The surface covered by the binder was mostly helical: a patch of aromatic and aliphatic side chains around small glycines, a neighbouring loop with accessible backbone, and part of the N-terminal helix. It belonged to an AcrR-family DNA-binding transcriptional regulator from Actinomycetes.

Target sequence: MSRDNQKQRTRVALLEAAAGMVKDGHPLTVAAVAEAAMVSTATAYRYFPNPQSLWAGLAERSGQNLHVGGLLAEAGDDPAERMDAMIRYIAGLQFGDEPSWRGLVRANLDRWFEQGGSSAESPVRGETRIRMTRQVLEPLEGVLPPEVHRRLTMALMLVYGVEALIVTRDACHLEPAEATEVMRWAAQALIRAAEAERG

Starting minibinder, 81 residues: SIKEWLQSQAEKVIKQAEYFLKQGDEPSAVHHVVHSMENFRNQPGISKSEAIEFYEAILKLTDNPKIKKKVKEALEEARSS

All structures and binding effects described here were inferred by computation, and none was observed experimentally. Each candidate carried several binder swaps and was compared with its parent, the best design so far, called the incumbent.

The first candidate combined D25E and H32Y. Binder D25, in a loop, had formed a salt bridge with target R88, and H32, on helix 2, had rested against target L93. Predicted affinity was higher, and this became the incumbent. E25 kept the bridge and also lay along R88, while Y32 reached target Y89 as well as L93. Both larger side chains probably buried more surface.

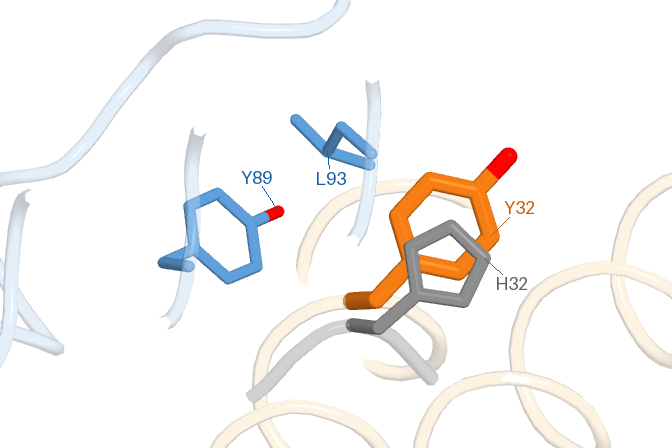
H32Y is shown with the old side chain in gray, the new one in orange, and target Y89 and L93 in blue. Throughout, dashed lines are the polar contacts of just the one model drawn; only those that persist from model to model count as bonds in the text.

Next came Y19E, F20W, I46T and S47T. On helix 1, Y19 had covered target G92, F95 and G96, and F20 target Y89, G92 and L93; loop residues I46 and S47 had met target Q8 and grazed N5, respectively. The candidate ranked far worse. W20 kept its partners, but E19 found none, so stripping a ring from the glycine patch seemed the likeliest cause.

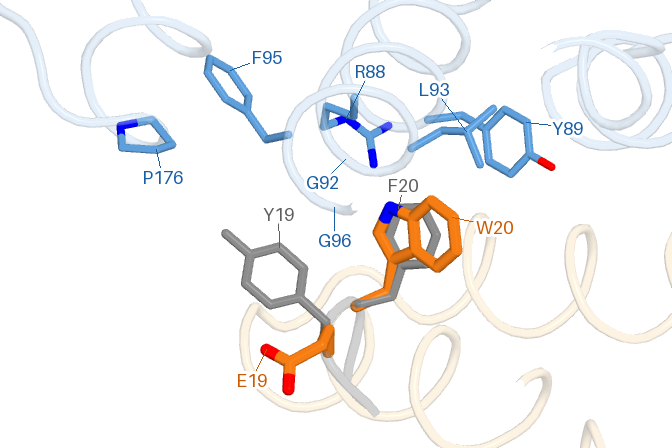
F20W and Y19E beside target Y89, G92, L93, F95 and G96.

I2H, Y19W, Q43N and I46T changed the ring over the glycines, I2 against target R9, and Q43 and I46 at target Q8. Predicted affinity was lower. W19 still covered the patch and added a hydrogen bond to the G92 backbone, but H2 moved to target M1, and N43 and T46 only skimmed the surface. Those looser contacts may have been responsible.

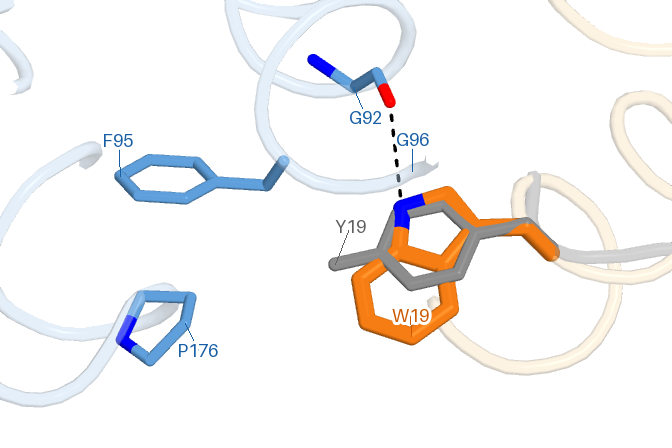
Y19W with target G92, F95 and G96.

Y19T was paired with H31V, on helix 2, where the histidine had hydrogen-bonded to the backbone of target H67 and touched G70, L71 and Y89. This ranked worse. T19 reached only target G96, and V31 only L71, suggesting that short, branched side chains could not fill the space the rings left.

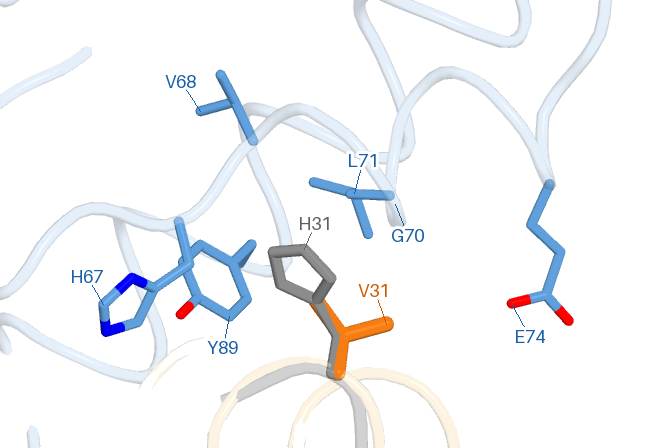
H31V near target H67, G70, L71 and Y89.

Another candidate carried Q9K, Y32H, H35Q and P44D. Q9 had hydrogen-bonded to target E16, and H35 to the backbone of target Q64 and H67; Y32 had spanned target Y89 and L93, and P44 had brushed Q8. Its rank was essentially unchanged, so the incumbent stayed. K9 formed a salt bridge with E16, but binder K12 lost its own, and H32 no longer reached Y89. Gains and losses may have cancelled.

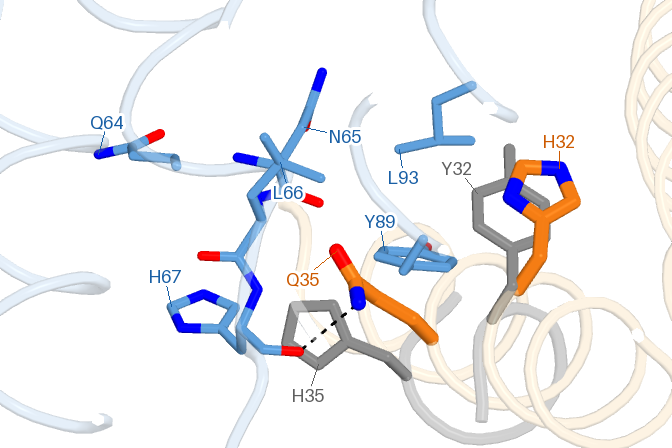
H35Q and Y32H alongside target L66, H67, Y89 and L93.

Q16E and Y32F followed. Binder Q16, on helix 1, had hydrogen-bonded to the backbone of target G92 and, like Y32, leaned on target L93. Predicted affinity was far lower, and the binder could not be placed reliably. Glutamate cannot donate a hydrogen bond as glutamine does, a plausible cause, although Y32F also removed a hydroxyl.

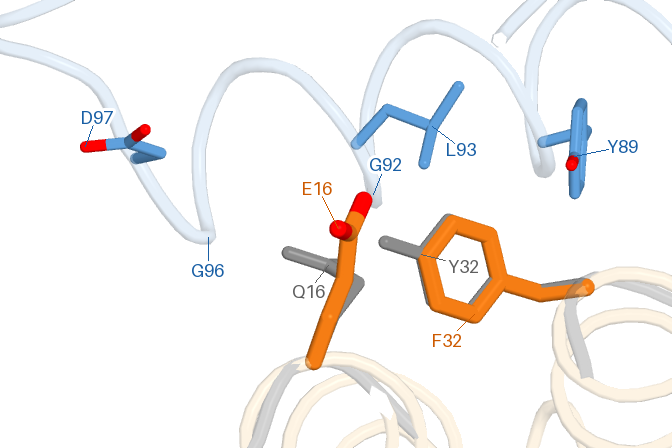
Q16E and Y32F, overlaid on the incumbent's pose, with target Y89, G92 and L93.

Q16E was then joined by Y19S, changing neighbours that had both touched target G92. The pair ranked far worse, with no dependable binding geometry. Losing the amide and the ring together probably undermined helix 1's hold on the patch.

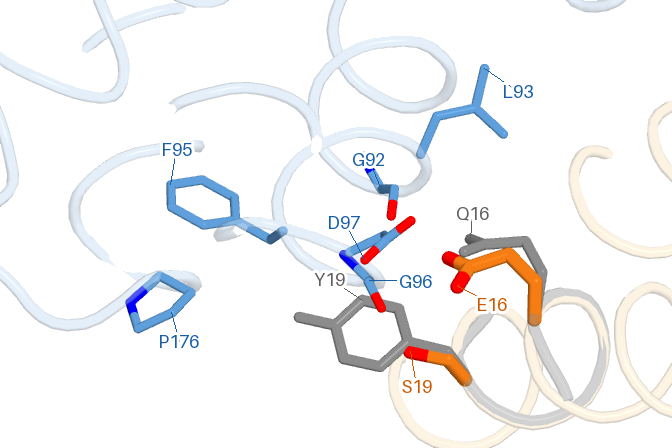
Q16E and Y19S, superimposed on the incumbent's pose, near target G92, L93, F95 and G96.

Q9K and H35Q were tried with P27V and Q43H. Q9 had bonded to target E16, H35 to the target loop and Q43 to target Q8, while P27, on helix 2, had no lasting partner. This candidate ranked better and took over as incumbent. K9 paired with E16, Q35 hydrogen-bonded to target Y89 and the H67 backbone, H43 met target V12, and V27 grazed target L71 and E74. Binder N39 also gained a bond to the backbone of target N65. The richer polar network may have helped, though no swap was isolated.

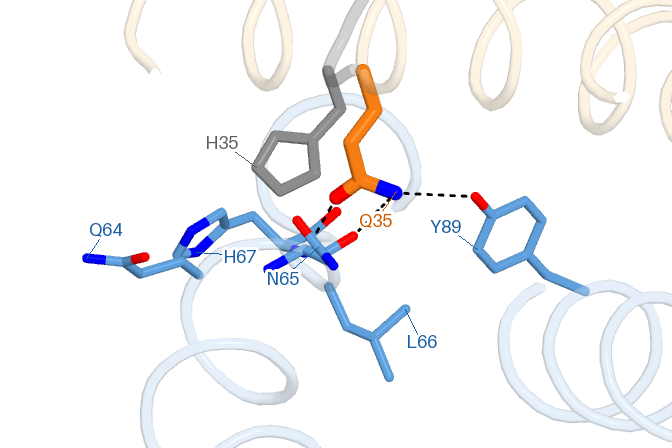
H35Q among target L66, H67 and Y89.

The next set was F20M, E25N, Q35F and P44T. F20 had sat on the hydrophobic patch, E25 at target R88, Q35 between target H67 and Y89, and P44 on target Q8. Predicted affinity came out lower. M20 kept its partners, but N25 gave up the salt bridge, F35 made no hydrogen bonds, and binder H31 and N39 lost theirs to the target loop. The phenyl ring perhaps disturbed that network.

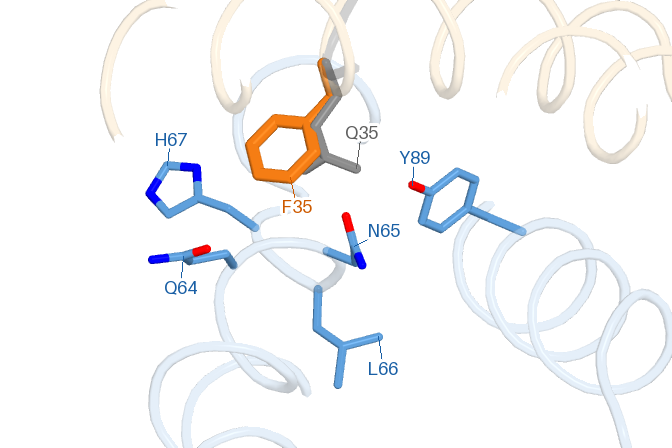
Q35F beside target Q64, N65, H67 and Y89.

Y19M and E25D replaced the ring on the glycine patch and the partner of target R88. The result ranked worse. D25 preserved the salt bridge, whereas M19 touched only target G96, making reduced coverage of the patch the likelier explanation.

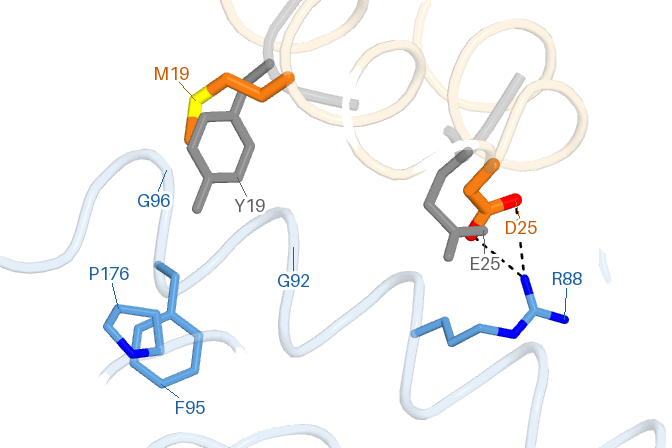
Y19M and E25D with target R88, G92, F95 and G96.

Q16Y, Y19I, S28L and N39Y were made together. Q16 and Y19 had met at target G92, while on helix 2, S28 had touched target Y89 and N39 had held N65. Predicted affinity was much lower. No trustworthy pose emerged, so contacts could not explain it.

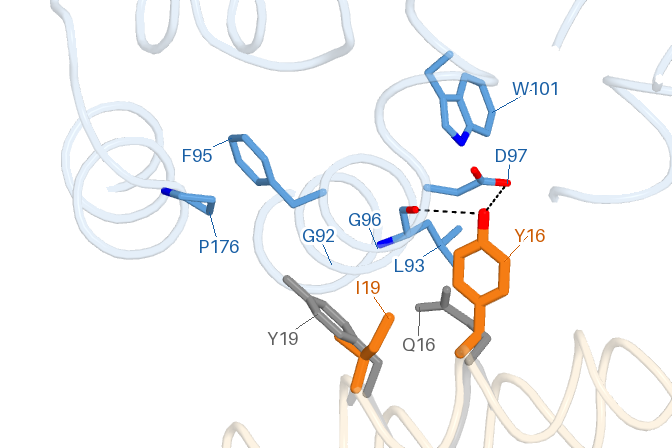
Q16Y and Y19I near target G92, L93, F95 and G96.

E25D returned with H43E, at positions facing target R88 and V12, respectively. Predicted affinity held about level, and neither swap was kept. D25 still bridged to R88. E43 formed a salt bridge with target R61 but sat near target E16, where repulsion may have offset the attraction.

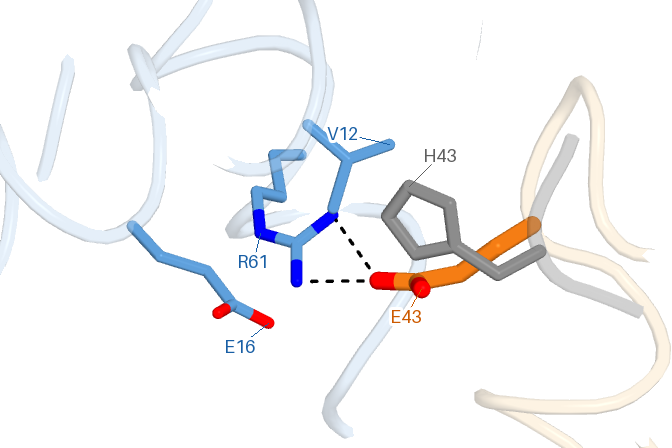
H43E with target V12, E16 and R61.

Y19M, S28W, H31T and Q35S altered the ring on the glycines, the serine against target Y89, and side chains bonded to the backbone of target H67. The candidate ranked far worse, and its placement was uncertain. Crowding at position 28 and lost reach elsewhere were possible causes.

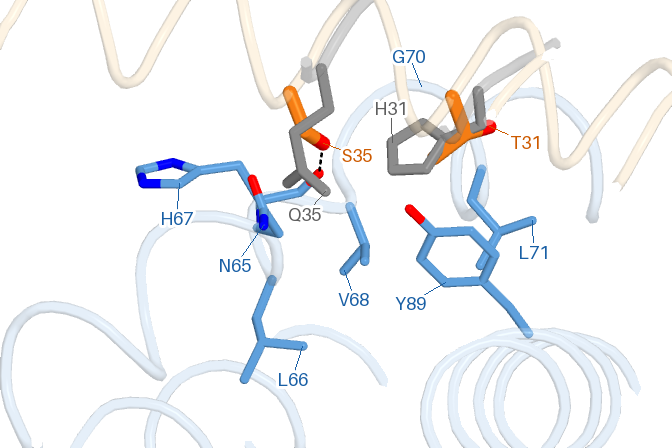
H31T and Q35S beside target H67, L71 and Y89.

In Y19Q, H31M, Q35Y and G45Q, the same patch and loop contacts were varied, along with a glycine whose backbone had bonded to target R9. A far lower predicted affinity resulted. Y35 hydrogen-bonded to the backbone of target H67, G70 and L71, yet Q19 scarcely reached the patch, M31 touched only G70, and binder N39 released target N65. The new bonds apparently could not compensate.

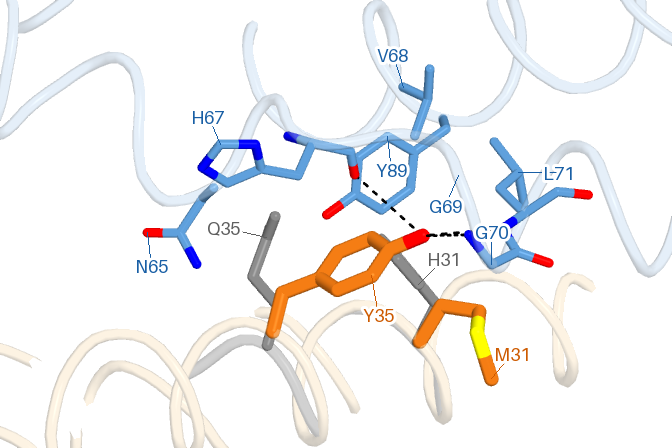
Q35Y and H31M among target H67, V68, G70, L71 and Y89.

E25N and H43L again changed the partners of target R88 and V12. The rank barely moved, leaving the incumbent in place. N25 lay against R88 without a salt bridge and L43 only brushed V12, suggesting that neither original interaction was essential.

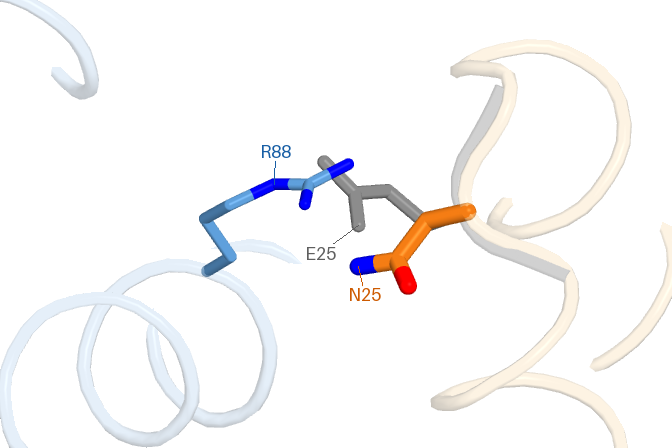
E25N next to target R88.

P44D and I46A, in a loop, came with A74I and R79K, on helix 4. Only P44 had a consistent partner, target Q8. With higher predicted affinity, this candidate became the incumbent. D44 formed a salt bridge with target R61 despite nearby target E16, binder N39 gained a hydrogen bond to target H67, and the backbone of binder H43 gained one to Q8. The loop may have settled more favorably, although P44D had also appeared in a neutral candidate. I74 and K79 stayed off the interface, so contacts could not explain any part they played.

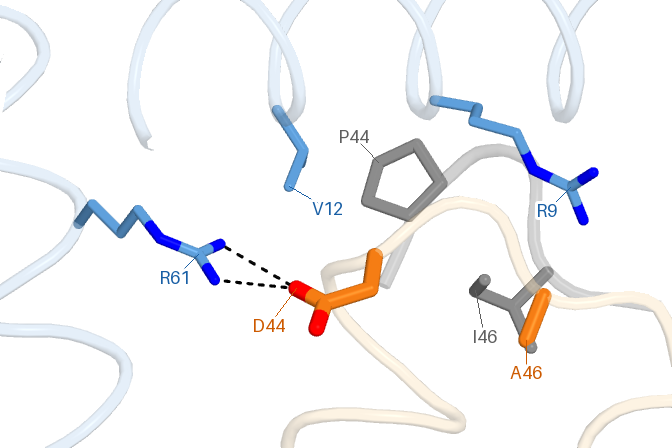
P44D and I46A near target R9, V12 and R61, with the old binder laid onto the new pose.

I2T, F20S, H31L and N39D followed. I2 had grazed target R9, F20 had covered the hydrophobic patch, and H31 and N39 had bonded to the target loop. This ranked far worse. S20 hardly reached target G92, and neither L31 nor D39 retained its predecessor's backbone bond. Lost burial and lost hydrogen bonds probably both contributed.

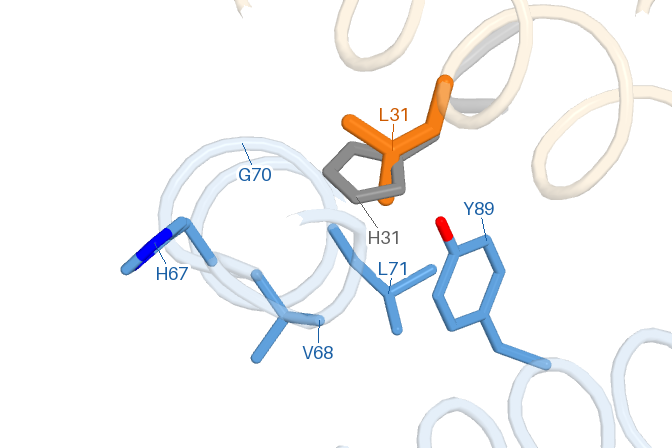
H31L beside target H67, L71 and Y89.

S28M, H31S, N39H and G45E changed residues that had touched target Y89, H67, N65 and, faintly, the N-terminal region, respectively. Predicted affinity was far lower. The binder shifted, and although M28 met target R88 and Y89, S31, H39 and E45 found no stable partners. Binder Q35 also lost its bond to H67, so release of the target loop was a likely cause.

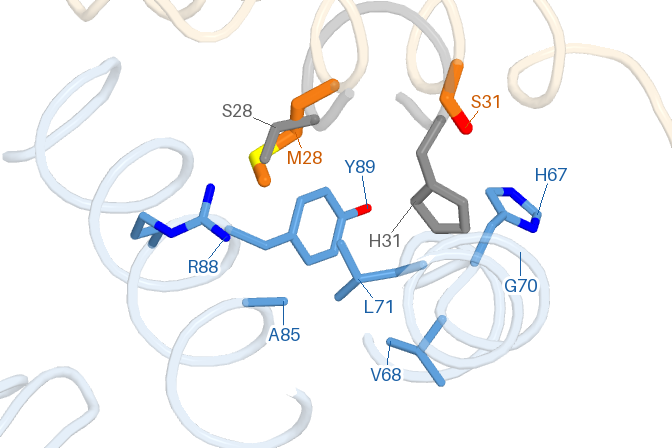
S28M and H31S with target H67, L71, R88 and Y89.

The best design overall carried Q9K, D25E, P27V, H32Y, H35Q, Q43H, P44D, I46A, A74I and R79K. It ranked far better than the start, and its interface was predicted with confidence.

Final sequence: SIKEWLQSKAEKVIKQAEYFLKQGEEVSAVHYVVQSMENFRNHDGASKSEAIEFYEAILKLTDNPKIKKKVKEILEEAKSS

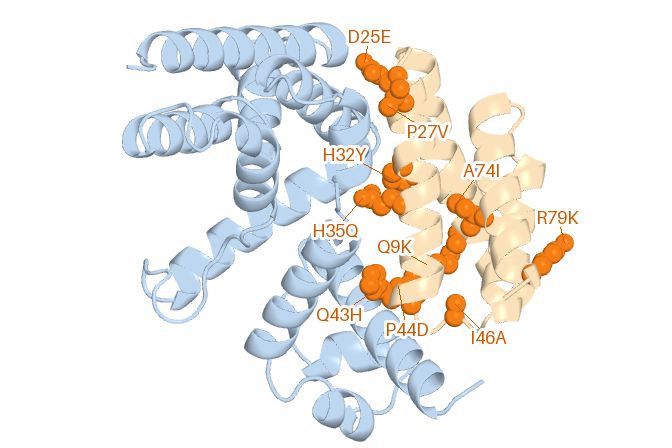
The whole final complex, with the target in pale blue, the binder in pale orange, and side chains that differ from the start as orange spheres.

The predictions favored a binder that covered the target's hydrophobic patch while hydrogen-bonding to the adjacent loop. On the patch, that meant binder Y19 over target G92, F95 and G96, aromatic rings at binder positions 20 and 32 against target Y89 and L93, and the amide of binder Q16 at the G92 backbone, with a small serine at binder position 28. Along the loop, they favored polar side chains of suitable reach: binder H31 and Q35 at the backbone of target H67, and binder N39 at that of target N65.

Around the edge, binder K9, E25, D44 and E50 paired with target E16, R88, R61 and R9, respectively, although binder positions 25 and 43 appeared tolerant. Every candidate that replaced binder Q16, Y19, F20, S28, H31 or N39 ranked worse, always with other swaps present, so individual blame remained an inference. The predictions argued most against shrinking the side chains on the patch, putting an acid at binder position 16 or 19, and giving up hydrogen bonds to the target loop's backbone.